# Designing a minibinder against a bifunctional nuclease family protein

The target is a bifunctional nuclease family protein from a Chloroflexota bacterium.

Target sequence: MQIPVVVESVRMNLSNGQRVVILKDNKLDRYLLVWVGQSESAAIALELQNEKAPRPLTCDLLKSVIEELGAKVKSVNITELTDGIFYARLNIANEKGEDLDIDSRPSDAIALAVRTNSPIYVEDDILDREAIKMPAEQDDRLDVYRDFVNSLFERGFDVEEGERRPDA

Starting binder sequence: HKKTPYQIKLEKRLKDLLEFLEEEFDYSMKIFKELSKGKYPEPPPPDSNQKMSDDEFYYAVRAHDLHELIDDVKELLRRLNQ

Computed backbone of the complex, before any changes:
């Protein structure tokens, strides 16, 4: 049975520089971790931040080709974990409405899905075997510092935090 | 490039925050390295599953988030002092 997931975040293991895509099961508050390459992780992270590269990335080109051929991404599915490697499928409707089922790396499938706002699914047996829970009682103080820092990038240094006024 | 009294106070707050974040980063990396015990000398293949204990993952994520905050606070301090 295929379980809907969302991309929670992209993080880096600072000890070796490897990037991790964190997928969240919407129903059970559990997470699947997928190691990804640096270019694929950047493609995912840029879209999550609503940022665009100056030139189209490979995943942007892939989206454009699908659309110019009159096709639509219906979903992406992480279908198998074999010998420690995840396998994914793209479900694409061609211009005639016929379903195509195309092999893909999960990292490419995810990067395409976030750009097309397509649902992402994972087979339930994969989640049951491999998903983890985050430790309970996260330190909320990092979120406070992140919000403070983000507000300064947005507002600049001329407006005091809280009760904001222009040119006060 | 004169600073207002608000900007002077903000600079101190950012410097204090930076020192705190750097101490927390060093601690988180220390704990992660102790928990991992050198398990990651080579990155795993792309599109592979992550094999971390919950505690390893917690400190890896925390170190990453602190690293991002530190870089951003440093950039804010750079902009404030232009």
């Amino acid at each position: 049975m295929q379980i809907p997931v969302v991309v929670e975040s992209v993080r880096m293991n600072l000890s070796n520089g490897q990037r991790v895509v964190i997928l969240k099961d919407n129903k059970l508050d559990r997470y699947l971790l997928v190691w990804v390459g640096q270019s694929e992780s950047a493609a995912i992270a840029l879209e999550l931040q609503n940022e665009k590269a100056p030139r189209p990335l490979t995943c942007d080109l892939l989206k454009s080709v699908i659309e110019e051929l009159g096709a639509k991404v219906k979903s992406v599915n992480i279908t198998e974990l074999t010998d420690g490697i995840f396998y994914a499928r793209l479900n694409i409707a061609n211009e005639k409405g016929e379903d195509l089922d195309i092999d893909s790396r999960p990292s490419d499938a995810i990067a395409l899905a976030v750009r097309t706002n397509s649902p992402i699914y994972v087979e339930d047996d994969i989640l049951d075997r491999e998903a983890i829970k985050m430790p309970a009682e996260q330190d909320d103080r990092l979120d406070v510092y992140r919000d403070f820092v983000n507000s300064l990038f947005e507002r600049g240094f001329d407006v005091e935090e809280g009760e904001r006024r222009p040119d006060a | 490039h004169k600073k207002t009294p608000y900007q002077i106070k903000l600079e101190k707050r950012l410097k204090d925050l930076l020192e705190f974040l750097e101490e927390e980063f060093d601690y988180s990396m220390k704990i992660f390295k102790e928990l991992s015990k050198g398990k990651y000398p080579e990155p795993p293949p792309p599109d592979s599953n992550q094999k971390m204990s919950d505690d390893e993952f917690y400190y890896a994520v925390r170190a990453h988030d602190l690293h991002e905050l530190i870089d951003d606070v440093k950039e804010l301090l750079r902009r404030l002092n232009q």

Every structure here is a computer model, and every effect on binding is predicted from such models rather than measured.

## The binder's loop and the start of its second helix

Does P43L/D54F give the binder better predicted affinity than the starting design has? No, about equal affinity. In the binder's loop, P43 rests against target Q18, and leucine reaches target N16 as well. Early in the second helix, D54 only grazes the target, whereas phenylalanine lies against target I132, M134 and P135. Binder Y58 meanwhile loses its contact with P135, so gains and losses may cancel. The starting design remains the parent, the design on which the next variant is built.

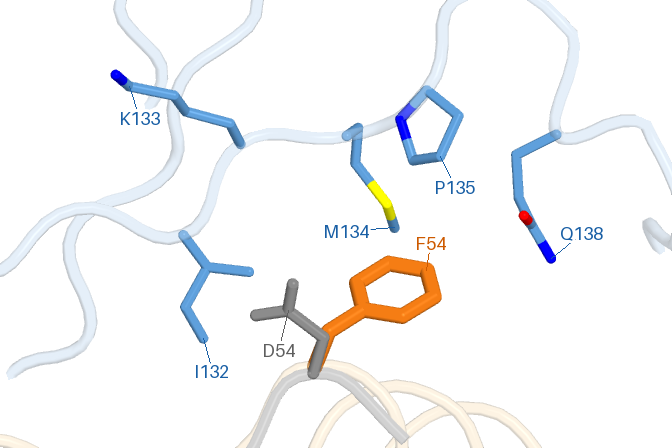
D54F beside target I132, M134 and P135, with the old side chain gray, the new one orange and target residues blue. These views use one predicted model apiece and draw its polar contacts as dashes; the description keeps to bonds found in a majority of the models.

Does the Y58H variant weaken or strengthen the modelled association with the target? It does neither. The tyrosine, on the second helix, leans on target P135 and Q138, while the smaller histidine just brushes P135. In the binder's loop, K51 gains a hydrogen bond to the backbone of target R129, and Q50 lets go of target L33. The tyrosine's full reach seems dispensable, and we keep the parent.

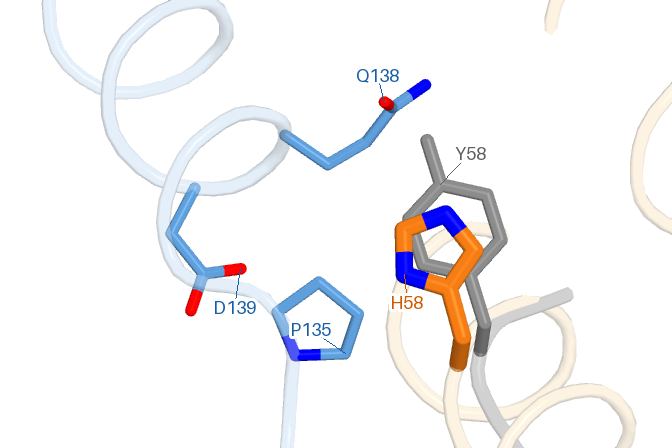
Y58H with target P135, Q138 and D139.

## The nonpolar faces of the helices

Is L14Y/R79Q predicted to be harmful or helpful to the complex? Very harmful. In the parent, L14 on the binder's first helix meets target F148 and L152, and R79 near the end of the second lies along target F153 and F157. The variant cannot be placed reliably on the target, so its contacts are unknown. Tyrosine may be too bulky for the leucine's space, or glutamine too short to cover the aromatic rings, but we cannot separate the two. Neither is kept.

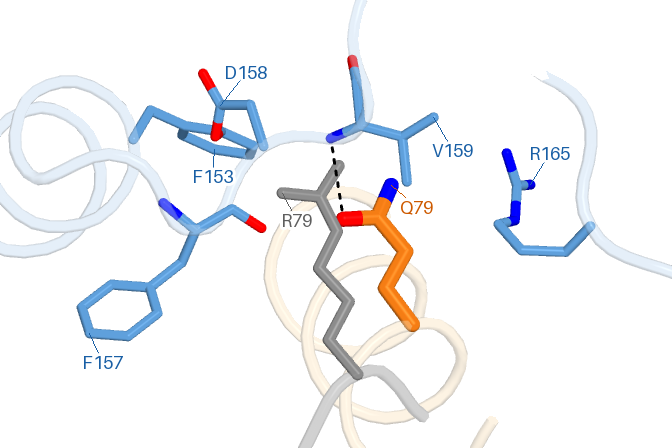
R79Q with target F153, F157 and nearby residues.

Does F57Y improve on the parent's predicted affinity? No, affinity is poorer. F57, on the second helix, sits in a hydrophobic pocket formed by target I22, L33, I132 and M134. Tyrosine finds no lasting contact, and the binder shifts: its F20 now meets target R11 and M12, while its L14 leaves target F148 and its F25 and M29 leave target L14. Only a hydroxyl has been added, which suggests that the pocket lacks either room or a hydrogen-bond partner for it. Phenylalanine stays.

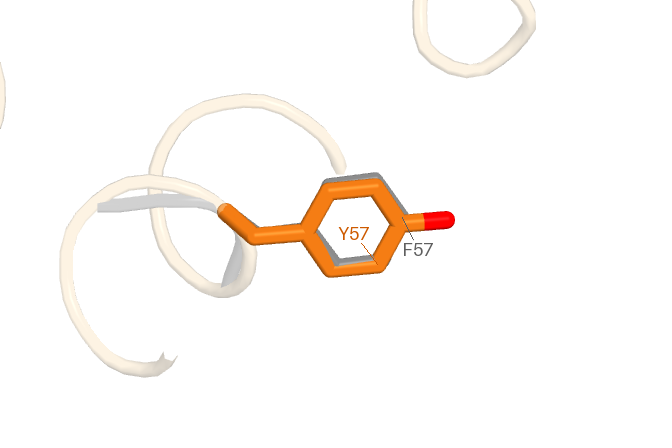
F57Y, with the parent binder superimposed on the variant.

Does P43Y/L69N weaken or strengthen the computed association? It weakens it greatly. In the parent, loop residue P43 touches target Q18, and L69 on the second helix nestles among Y145, R146 and V149 of a target helix. No dependable binding arrangement emerges for the variant. Placing a polar amide where leucine was buried is a plausible cause, although the tyrosine at 43 may contribute too. The parent is unchanged.

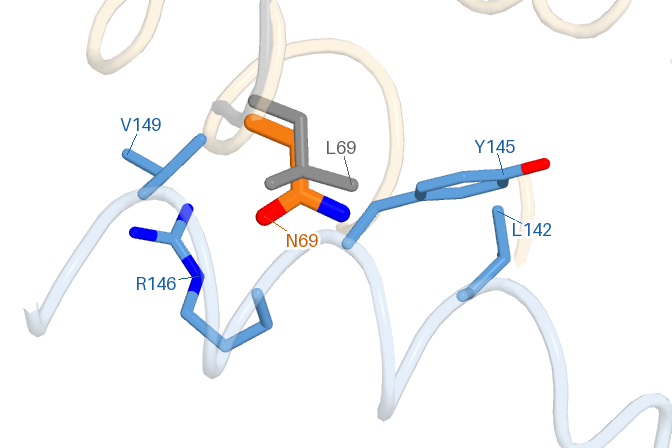
L69N, overlaid on the parent's pose, with target L142, Y145, R146 and V149.

## The first helix and the loop around target W35

Is K9R/P44A harmful or helpful to the modelled complex? Helpful. K9, on the first helix, has no consistent partner, whereas arginine forms a salt bridge with target E160. In the loop, P44 lies against target Q18 and W35, and alanine retains the packing on W35. Nearby, the backbone of binder Q50 gains a hydrogen bond to W35, binder K51 bonds to the backbone of target R129, and binder D54 settles against target K133.

There are costs, since Q50 parts from target L33 and binder Y6 loses its hydrogen bond to target V159. The benefit could come from the new charge pair, from a loop freed of one proline's constraint, or from both. Both substitutions are carried forward in the new parent.

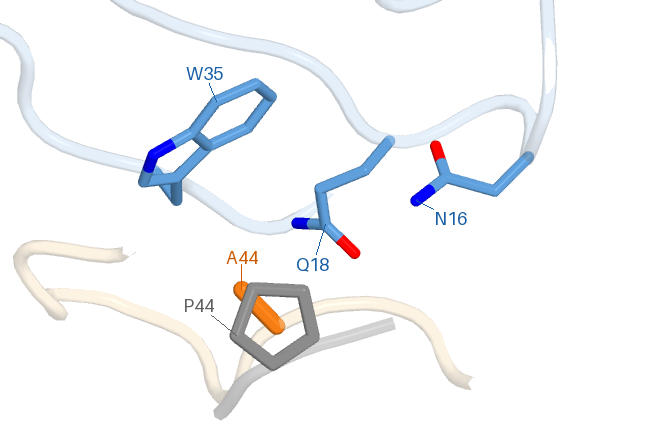
P44A with target N16, Q18 and W35.

Does F20Y/D55Y offer better predicted affinity than this new parent? No, it is about the same. On the first helix, either ring at position 20 rests on target Y145. On the second, tyrosine at 55 covers target P135, which aspartate hardly reaches, but neighbouring D54 loses its hold on target K133. An added hydroxyl thus appears tolerable at 20, unlike at 57. Neither substitution is adopted.

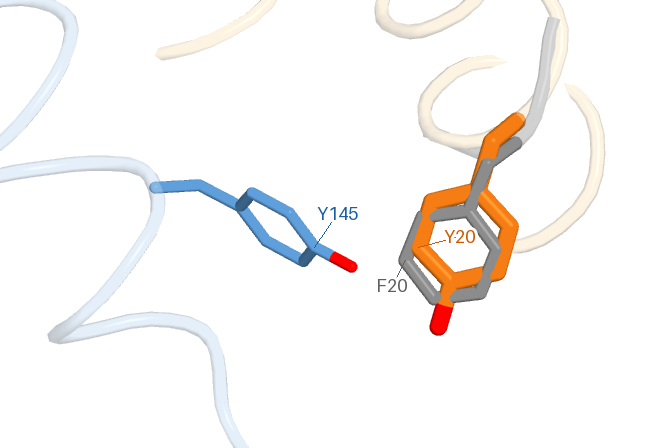
F20Y beside target Y145.

Does the P43S/N49Y variant loosen or tighten the predicted association? It loosens it. Both positions are in the loop, and serine makes only glancing contact with target Q18. N49 fits against target L81, G84 and F86, with hydrogen bonds to the G84 backbone and to E130. Tyrosine preserves those bonds and packs against L81, F86 and E130, while binder Y40 picks up target W35. The contacts do not clearly explain the decline, though crowding at 49 or a floppier loop at 43 could. We stay with the parent.

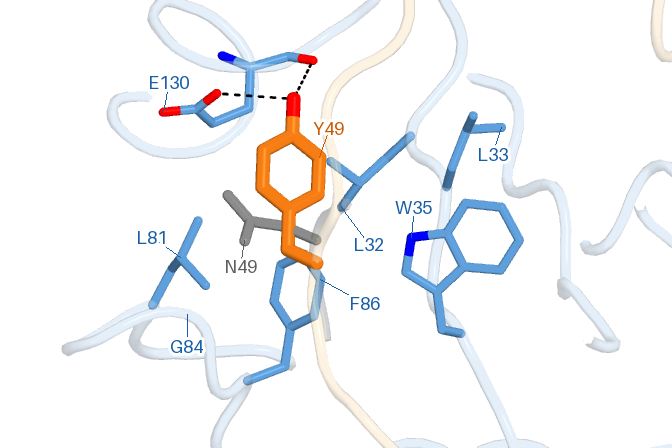
N49Y among target W35, L81, G84, F86 and E130.

## Around target R11 and P135

Is F20M/D65E expected to harm or help the complex? It harms it in the model. Methionine at 20 still touches target Y145. Midway along the second helix, glutamate keeps the aspartate's salt bridge to target R11 and adds one to target R146. Binder H64 gains a hydrogen bond to R11 as binder V61 loses contact with it. Perhaps losing the aromatic ring, or ordering a longer acidic side chain, costs more than these polar contacts repay. The pair is dropped.

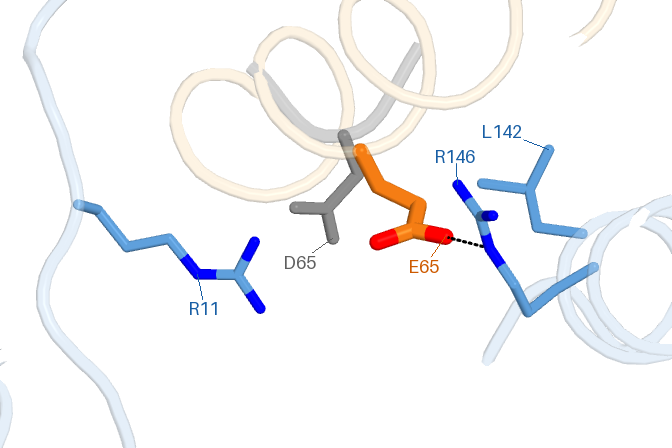
D65E with target R11, L142 and R146.

Does D55M/Y58M raise predicted affinity above the parent's? No, the two are about level. Both methionines, early in the second helix, lie against target P135. That is a gain for position 55, but position 58 gives up the tyrosine's contacts with target M134 and Q138. This patch seems to accept varied side chains without much preference, and the parent stands.

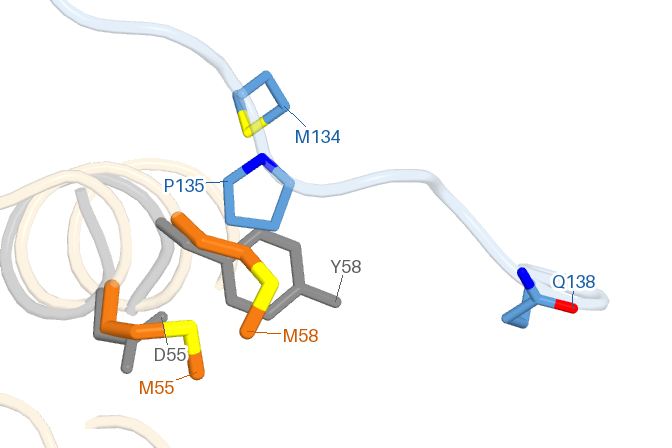
D55M and Y58M with target M134, P135 and Q138.

Does V61T/D65G weaken or strengthen the modelled association? It does neither. In the parent, both second-helix residues engage target R11, V61 by packing and D65 by a salt bridge. Threonine touches target M134 instead, glycine has no stable contact, and binder F32 slips off target N13. That these losses cost so little suggests the salt bridge is not essential, perhaps because water competes well for both charges. Again we keep the parent.

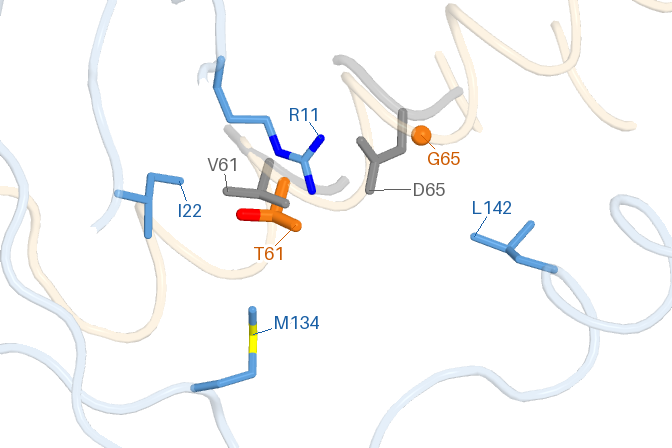
V61T and D65G with target R11, I22, M134 and L142.

## The target's strands and adjoining loop

Is A60I harmful or helpful to the computed complex? Neither; it is roughly neutral. A60, on the second helix, makes no regular contact with the target. Isoleucine reaches target N13, but adjacent binder V61 comes away from target R11. The branched side chain seems to trade one contact for another, and it is not retained.

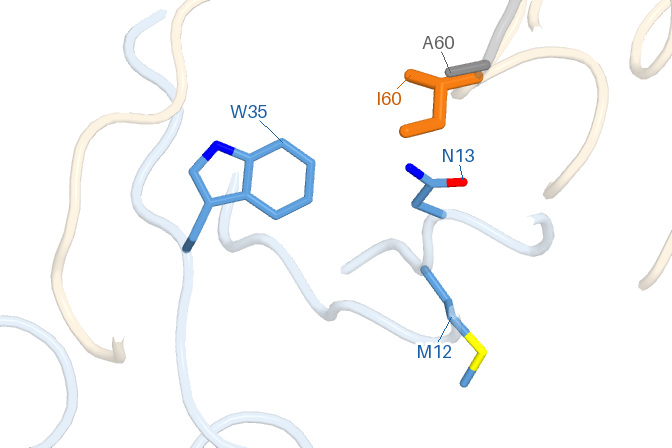
A60I with target M12, N13 and W35.

Does F57D/L80M give better predicted affinity than the parent has? No, far poorer. In this parent, F57 contacts target I22, Y31, L33, I132 and M134, of which aspartate keeps only I132. At the end of the second helix, methionine at 80 meets target F157 as leucine does. Binder Y6 loses its contact with F157, and binder D54 its hydrogen bond to target K133. L80M is not tested alone, but given F57Y, a short, charged side chain in the hydrophobic pocket is the likelier cause. Both substitutions are discarded.

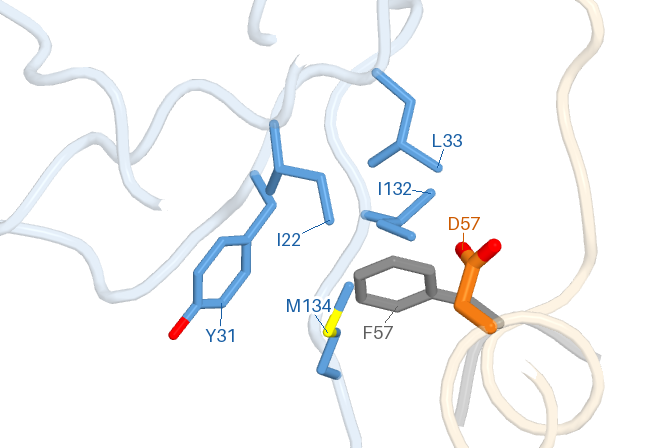
F57D with target I22, Y31, L33, I132 and M134.

Does the M29E variant weaken or strengthen the predicted association? It weakens it. M29, on the first helix, covers L14 in a target loop. Glutamate instead pairs with target R11, and the surroundings rearrange: binder F25 leaves target L14, binder F32 leaves target N13, and binder H64 picks up target E8 and S9. The salt bridge apparently fails to make up for the disrupted nonpolar cluster, so methionine stays.

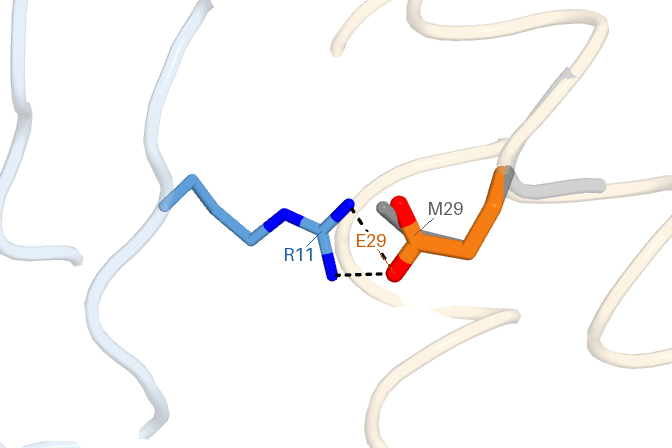
M29E beside target R11, with the parent binder superimposed on the variant.

Is A60M predicted to be harmful or helpful to the complex? Very helpful. Where alanine has no steady partner, methionine extends from the second helix to lie against target M12 and N13, with no contact lost elsewhere. Recall that isoleucine reaches only N13 and brings no gain, so hydrophobic bulk alone seems insufficient. Methionine is longer, unbranched and flexible, which probably lets it fill the gap without disturbing its neighbours. This substitution is kept.

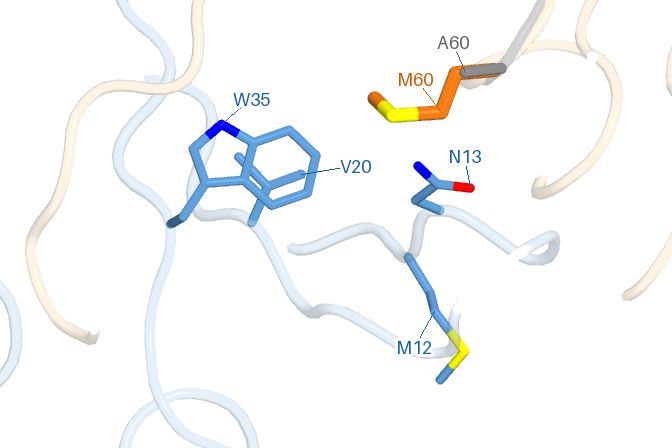
A60M with target M12, N13, V20 and W35.

## The whole interface

The best design overall is K9R/P44A/A60M, which has a confidently modelled interface and is predicted to bind far better than the starting design.

Final binder sequence: HKKTPYQIRLEKRLKDLLEFLEEEFDYSMKIFKELSKGKYPEPAPPDSNQKMSDDEFYYMVRAHDLHELIDDVKELLRRLNQ

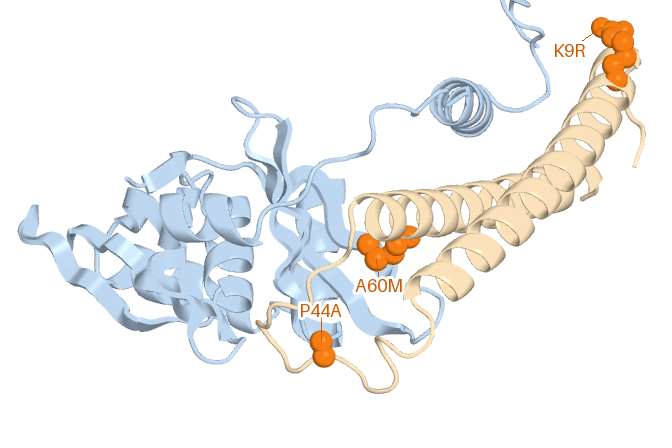
The final complex, with the target pale blue, the binder pale orange and the side chains that differ from the start as orange spheres.

So what does this target want from a binder? The predictions favor well-fitted nonpolar side chains: phenylalanine at 57 in the pocket around target I22 and L33, methionine at 29 against target L14, and a long, unbranched methionine at 60 over target M12 and N13. Paired substitutions give less direct support for keeping binder L14, L69 and R79 along the target surface from Y145 to F157, along with an aromatic ring at 20 and asparagine at 49. Arginine at 9, facing target E160, and alanine at 44 are favored as a pair.

The predictions argue against a hydroxyl or a charge at 57, a charge at 29, and probably polar replacements for the binder's leucines at 14 and 69. They show little reward for extra packing around target P135, and they favor preserving a hydrophobic cluster over exchanging it for a salt bridge.